The target is a cupin domain-containing protein from a Chloroflexota bacterium: MPSVRLSDLEPLELIAGVSARIASSENIMLSHVEFDEGCQVPEHRHPNEQCGIVISGRIRFTIAGEEHVVEAGDFFMIPPNEIHSAVAIDGPAVALDIFVPPRSDYLERRNQAFGG

The starting binder is a nanobody (VHH), numbered sequentially along its chain: QVKLQESGGGLVQPGGSLRLSCASSVPLRGFDYLGWYRQAPGKQRELVAGISSGGSTDYADSVKGRFTISRDDAKNTVFLQMNSLTTEDTAVYYCNAESYYEEAAVQYWGQGTQVTVSS

Modelled complex:
Amino acid sequence: MPSVRLSDLEPLELIAGVSARIASSENIMLSHVEFDEGCQVPEHRHPNEQCGIVISGRIRFTIAGEEHVVEAGDFFMIPPNEIHSAVAIDGPAVALDIFVPPRSDYLERRNQAFGG
Amino acid sequence: QVKLQESGGGLVQPGGSLRLSCASSVPLRGFDYLGWYRQAPGKQRELVAGISSGGSTDYADSVKGRFTISRDDAKNTVFLQMNSLTTEDTAVYYCNAESYYEEAAVQYWGQGTQVTVSS
Repeated sequence: MPSVRLSDLEPLELIAGVSARIASSENIMLSHVEFDEGCQVPEHRHPNEQCGIVISGRIRFTIAGEEHVVEAGDFFMIPPNEIHSAVAIDGPAVALDIFVPPRSDYLERRNQAFGG
Repeated sequence: QVKLQESGGGLVQPGGSLRLSCASSVPLRGFDYLGWYRQAPGKQRELVAGISSGGSTDYADSVKGRFTISRDDAKNTVFLQMNSLTTEDTAVYYCNAESYYEEAAVQYWGQGTQVTVSS
């Protein structure tokens, strides 16, 4: 419980070419997201505040209609309910997403996918 | 990028069979719906067969009992077995996949493979 090996988590397919390994506490969700090259999370919004770091590769975020290319090692911040999308550019990418509060929809999808 | 590549088309006599394949560059589990469409010269593209992530299948009335859609998740491949072919089945066949994220749906299309049924 104090630590979780990433290899012990099952990947949840968020959309084709984008998967996440999720660990959540009561108040904070960690989502380790892997993008295949050129794959994207399409435009959406959620009430959860989102921030994180690009672990590898490059991700082009569109946040409130403005593009931000975030390199490995750099942070990103997405306010609650702000429209955004993300695409891996120039190769595959990995990011850590942090959600406050945890995304209940991701937890439900994980239960349905692995409870099956 | 998600890529779909069809193969297995060709020329076949009436009453013959063909098996189409569609290879995906990503795991099939990431798609919510996979299908085959076809377009004959001068006609609109029409659904031929589909298969959901849960395994439910759907077929156009004109192909029921003759065509079978299937998937092999280990090979990232979707198949269309086409039996008892007629000249009316002549068309370009397209692989299609659909993936949802929240309210957004994204569709992916292959380049198509020609099937010609002729004496």

The site combines the target's largely nonpolar Leu14 to Gly17 stretch with Val41, Pro42, His44 and Tyr106, plus charged residues such as Glu13, Arg103 and Asp105. The binder's CDR1 lies by target Ala16 and Gly17, while CDR3 spans much of the rest. All effects on binding described here, like the structures, are inferred by computation rather than observed. Each round applies its swaps to the best design so far, called the reference.

The first round, S99A+A105T, is computed to be unfavorable. Binder Ser99 rests on target Ile15 and hydrogen-bonds to the Ala16 backbone, while binder Ala105 has no lasting contact. Alanine lacks serine's hydroxyl, which may matter, but the variant cannot be placed reliably enough to tell.

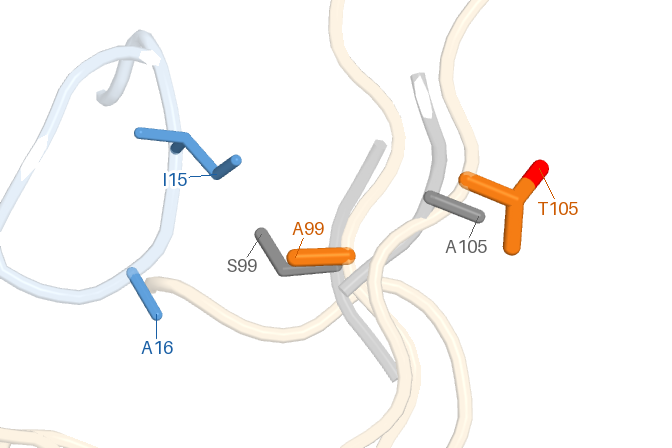
S99A+A105T is shown with old side chains in gray, new ones in orange, and target Ile15 and Ala16 in blue. In every panel, a dashed line is a polar contact in that particular model; a bond that most other predictions lack is treated as absent in the text.

With F31M+S99Q+E102Q, predicted binding is greatly reduced. The swaps remove an aromatic ring from target Ala16, lengthen the side chain against Ile15, and neutralize Arg103's salt-bridge partner. No dependable complex emerges, so their effects cannot be separated.

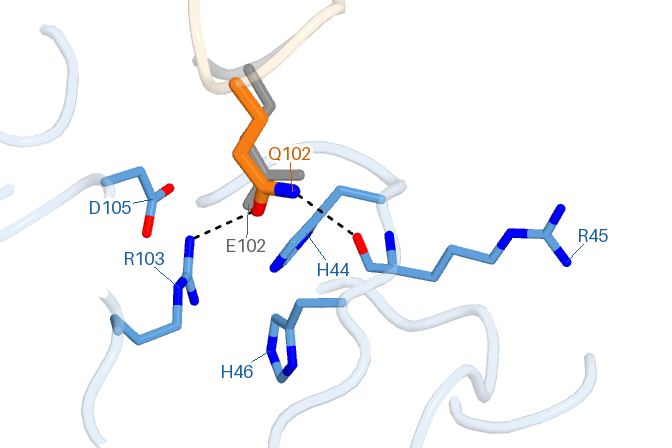
E102Q is shown with target His44, Arg103 and Asp105.

E98R+S99A+V106I reduces predicted binding. Binder Glu98 has no regular partner, and Val106 leans on target Pro42. The new contacts are uncertain, though S99A, shared with the first round, is a plausible contributor.

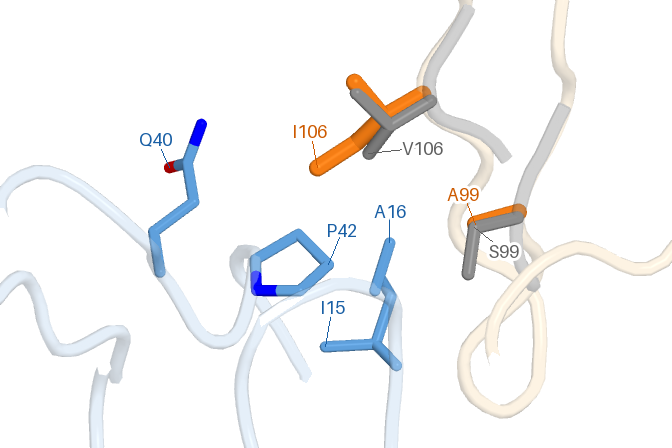
V106I and S99A appear beside target Ile15, Ala16 and Pro42.

After Y101F+Y108W, predicted binding is essentially unchanged, so the starting design remains the reference. Binder Tyr101 nestles among target Leu14, Ile15, Val41, Pro42, His44 and Tyr106, hydrogen-bonding to Arg103 and Tyr106. Phenylalanine loses those bonds but still meets Ile15, Val41, Pro42 and His44. Binder Trp108 keeps target Ala16 and adds Ile15. Elsewhere, binder Arg29 gains a salt bridge to target Glu13, while target Ala16 loses its contact with binder Val2 and its hydrogen bond from Ser99. These gains and losses may cancel.

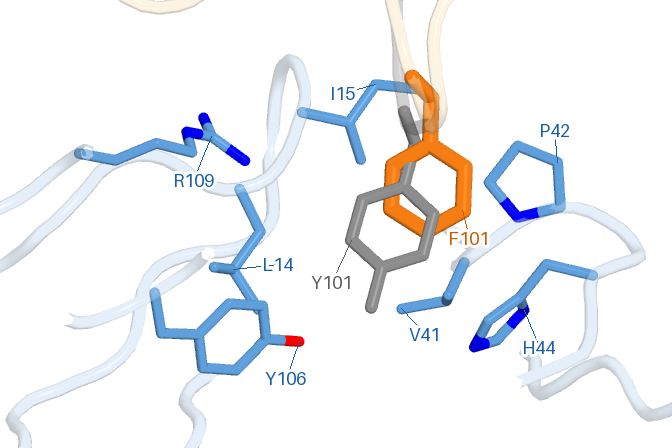
Y101F is drawn among target Leu14, Ile15, Val41, Pro42, His44 and Tyr106.

E98I+A104V is computed to be favorable and becomes the reference. Binder position 98 has no consistent target contact before or after, and position 104 stays against target Pro42. Valine may cover the nonpolar proline ring better than alanine does, but an indirect effect of Ile98 is also possible.

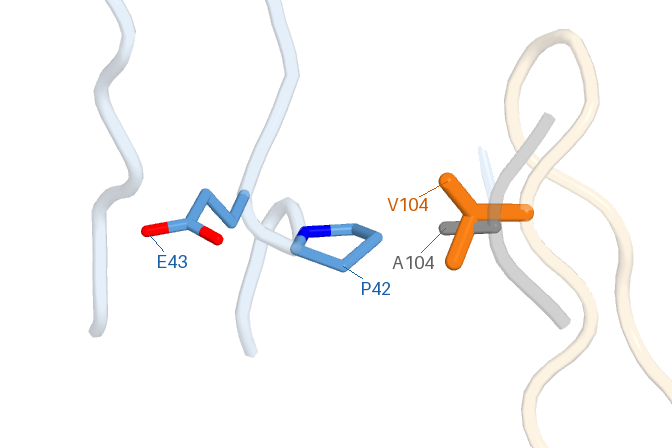
A104V is shown next to target Pro42 and Glu43.

Predicted binding is reduced by E102Q+V104L+V106F. Binder Gln102 stays on target His44, trading the Arg103 salt bridge for a hydrogen bond to the Arg45 backbone. Binder Leu104 loses hold of target Pro42, whereas Phe106 touches Ile15 and Pro42 as valine did. Binder Tyr101 gains a hydrogen bond to target His44, apparently too little to offset the losses.

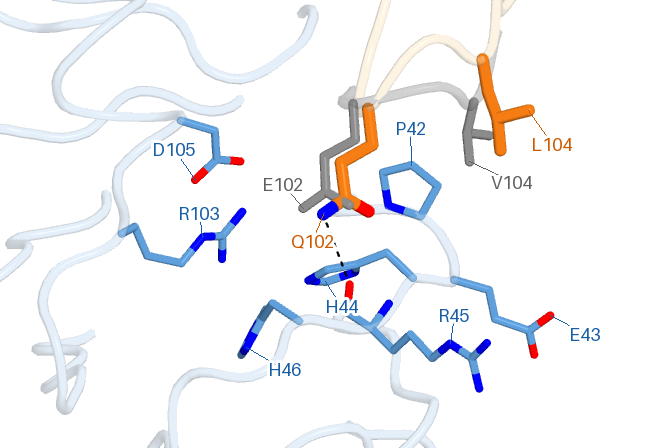
E102Q and V104L appear with target Pro42, His44, Arg45 and Arg103.

S99W+Y101N is computed to be strongly unfavorable, with no trustworthy placement. Tryptophan may crowd target Ile15 and Ala16 where serine fitted, and small, polar asparagine probably cannot replace the tyrosine ring's broad packing.

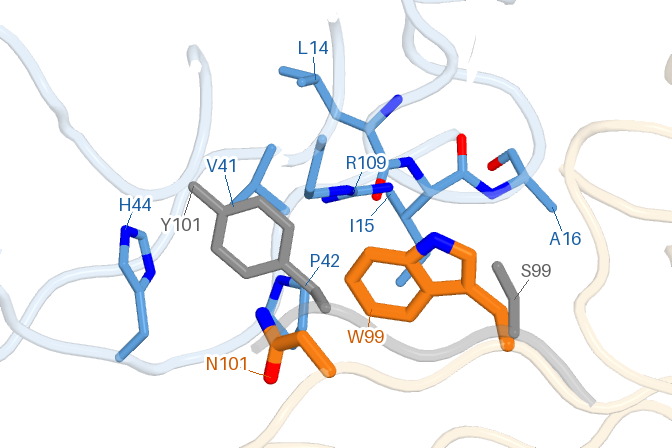
Y101N and S99W, laid onto the reference pose, are shown with target Ile15, Ala16 and Pro42.

For Y101I+E102G+V106F, predicted binding is sharply reduced, and the new contacts are unresolved. Isoleucine is nonpolar but lacks the flat ring that lay against target Val41, Pro42 and His44. Glycine removes the side chain that paired with target Arg103 and may loosen CDR3.

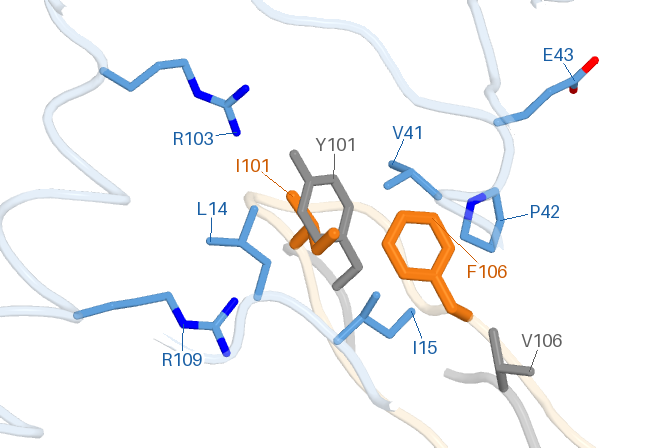
Y101I and V106F are drawn near target Ile15, Val41 and Pro42.

R29Y+F31Y+Y101L also greatly reduces predicted binding. In the reference, binder Arg29 lies against target Glu13 and Phe31 against target Ala16. The swaps remove a complementary charge, add a hydroxyl near a nonpolar contact and again discard the ring at 101. Without a settled pose, each remains a suspect.

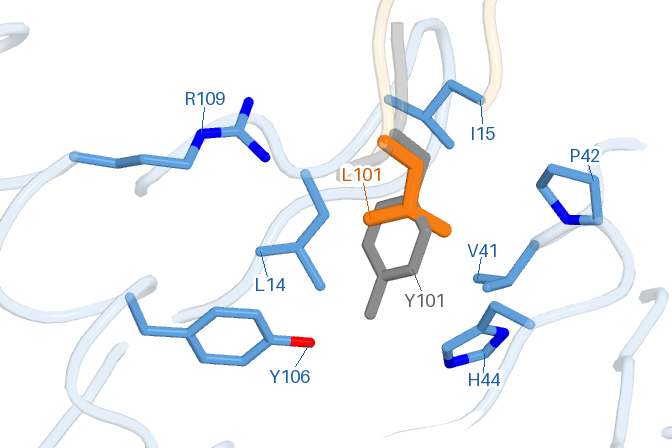
Y101L appears among target Leu14, Ile15, Val41, Pro42 and His44.

The S99T+Y101K round is computed to be highly unfavorable and yields no clear arrangement. Threonine keeps a hydroxyl but adds a branch beside target Ile15. Lysine would bring positive charge into largely nonpolar surroundings near target Arg103, a likely mismatch.

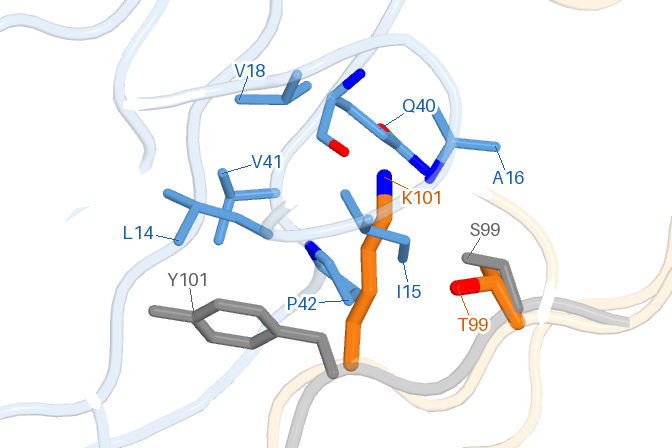
Y101K and S99T, overlaid on the reference pose, appear with target Ile15, Ala16 and Val41.

With S99H+Y101W, predicted binding is far lower and the geometry uncertain. Both swaps enlarge side chains that touched target Ile15, so crowding is plausible. Keeping position 101 aromatic is not enough here, although His99 could be responsible by itself.

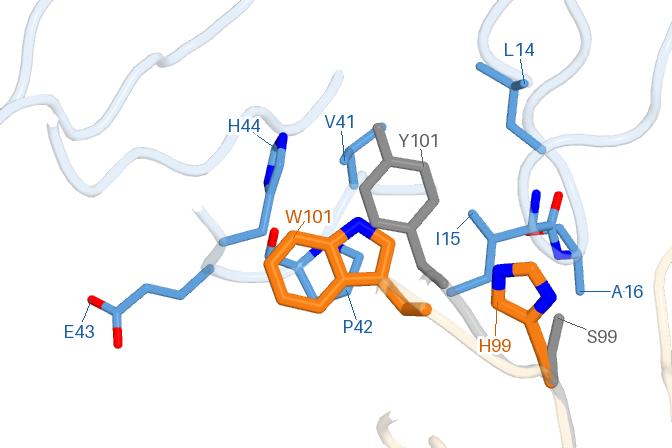
Y101W and S99H are laid onto the reference pose beside target Ile15, Ala16, Pro42 and His44.

V26F+Y100T+Y108F is computed to be very unfavorable. Binder Val26 sits against target Gly17 and Asp36, while Tyr100 and Tyr108 only graze the target's Leu14 to Ala16 stretch. Phenylalanine may be too bulky at 26, or the tyrosines may support the shape of CDR3; no reliable structure settles the question.

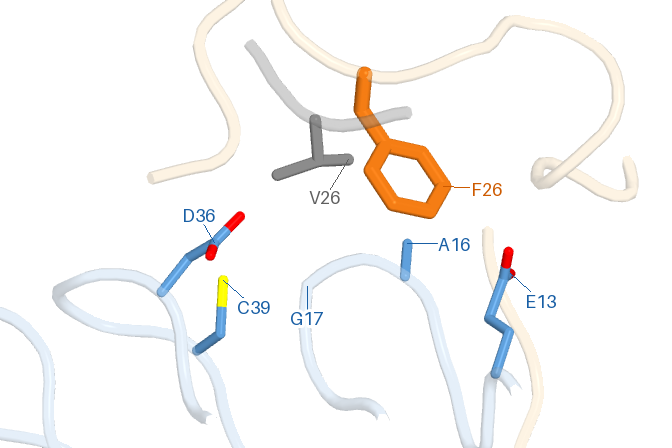
V26F is shown with target Ala16, Gly17 and Asp36.

Predicted binding is much reduced with V26A+G30T, which has no well-defined pose. Alanine offers target Gly17 and Asp36 less surface than valine. Binder Gly30 makes a backbone-to-backbone hydrogen bond with target Ala16, and branched threonine may resist the conformation this requires.

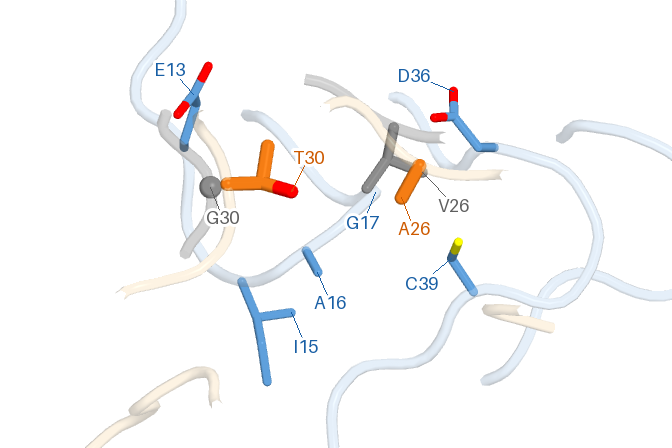
G30T and V26A appear alongside target Ala16, Gly17 and Asp36.

R29K+S99K is computed to be strongly unfavorable. Lys29 preserves the binder's positive charge near target Glu13, whereas Lys99 puts a long, charged chain where serine met target Ile15 and Ala16. The latter seems more disruptive, though the variant's contacts are unknown.

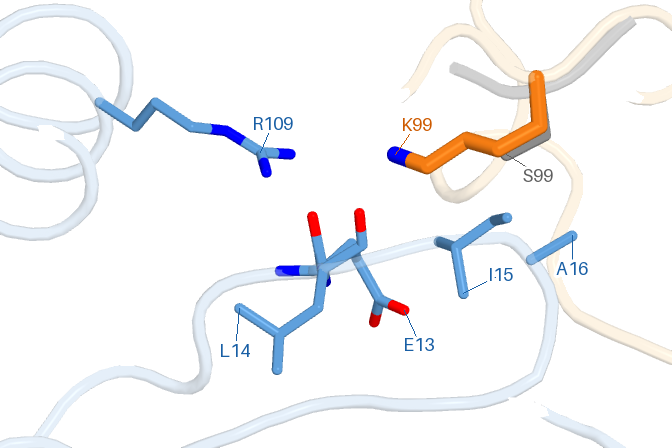
S99K, superimposed on the reference pose, is drawn with target Leu14, Ile15 and Ala16.

G30S+F31T+V104D brings a large reduction in predicted binding and no convincing placement. The CDR1 swaps replace the flexible glycine and the aromatic ring that met target Ala16. Aspartate offers target Pro42 a charge in place of nonpolar surface. Any of these could contribute.

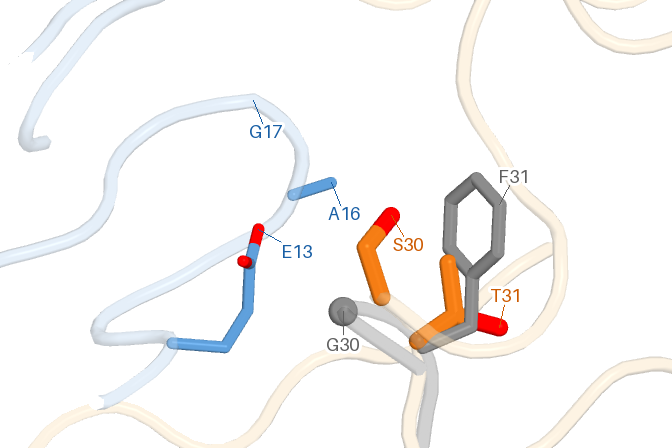
G30S and F31T are shown by target Glu13, Ala16 and Gly17.

With L34M+E102M+E103D, predicted binding is greatly improved, and this design becomes the reference. Binder positions 34 and 103 have no persistent target contact in either design. Met102 keeps the packing on target His44, giving up both the Arg103 salt bridge and the like-charge encounter with Asp105. A neutral, flexible, nonpolar chain may suit this patch of mixed charges. Yet glutamine and glycine also removed the charge, in unfavorable combinations, and no variant isolates Met102 from its companions.

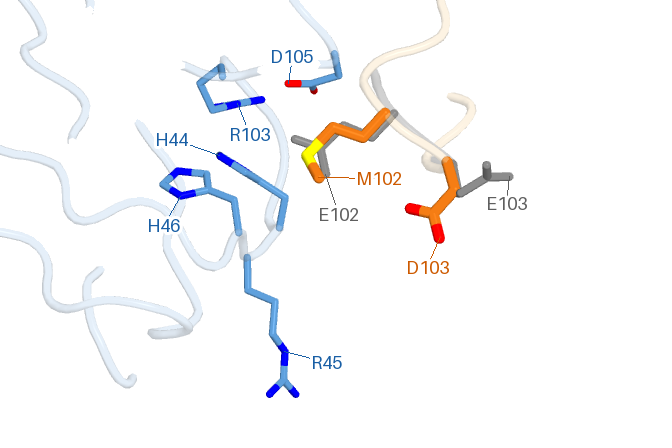
E102M and E103D appear with target His44, Arg103 and Asp105.

Against this reference, S99N+Y100W+V106T is computed to be highly unfavorable. Binder Asn99 preserves serine's contacts, while Trp100 loses tyrosine's faint touch on target Leu14 and Arg109. Binder Thr106 only skims target Ile15 and Pro42, where valine packed, and Tyr101 also loses Ile15. Weaker nonpolar packing is a reasonable explanation, since threonine replaces a valine methyl with a hydroxyl.

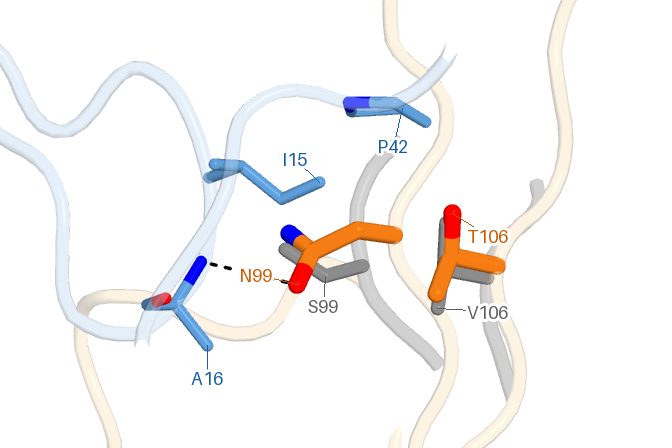
S99N and V106T are drawn beside target Ile15, Ala16 and Pro42.

V26A+Y101L+V106P sharply reduces predicted binding, leaving the pose undetermined. It trims the side chain on target Gly17 and removes the ring at binder position 101. Proline may also distort CDR3 where valine met target Ile15 and Pro42.

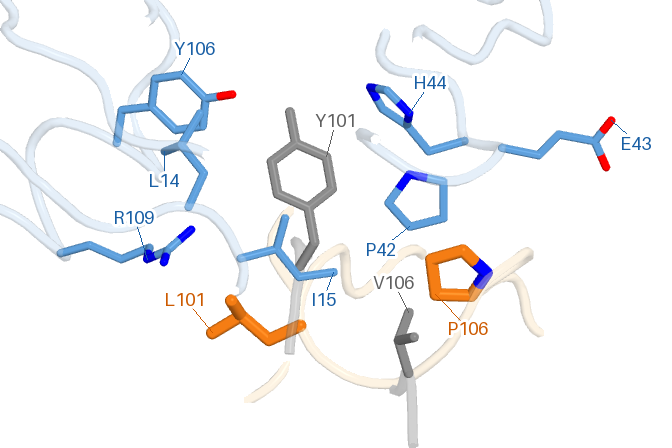
Y101L and V106P appear among target Leu14, Ile15, Pro42 and His44.

The best design overall carries L34M+E98I+E102M+E103D+A104V: QVKLQESGGGLVQPGGSLRLSCASSVPLRGFDYMGWYRQAPGKQRELVAGISSGGSTDYADSVKGRFTISRDDAKNTVFLQMNSLTTEDTAVYYCNAISYYMDVAVQYWGQGTQVTVSS

Its predicted binding is greatly improved over the start, although the modelled interface is only moderately certain.

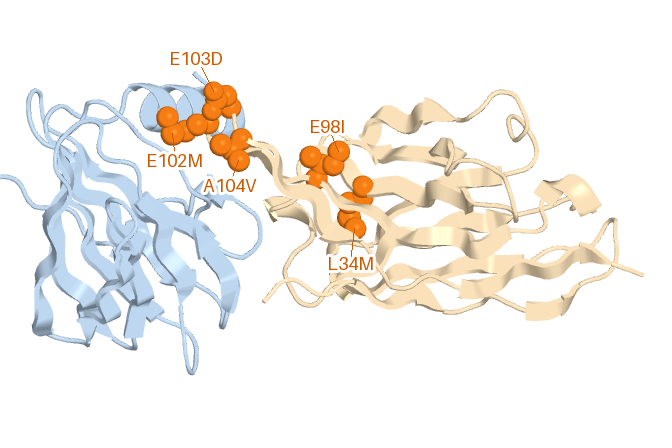
The final complex shows the target in pale blue and the binder in pale orange, with side chains that differ from the start as orange spheres.

The predictions favor a binder that covers target Ile15, Pro42 and His44 with well-fitted nonpolar surface. Binder position 101 is central and prefers tyrosine, with phenylalanine tolerated alongside Trp108. Around it, the favored design has a small hydrogen-bonding serine at 99, methionine at 102 against target His44, and compact valines at 104 and 106 against target Pro42. In CDR1 it keeps Val26 on target Gly17, Arg29 paired with target Glu13, and Gly30 and Phe31 at target Ala16.

The predictions disfavor combinations that remove the ring at binder position 101, replace Ser99 (especially with something larger), put polar groups at 104 or 106, or alter those CDR1 contacts. Because every round combines swaps, these preferences are inferred from patterns and do not establish the effect of any single swap.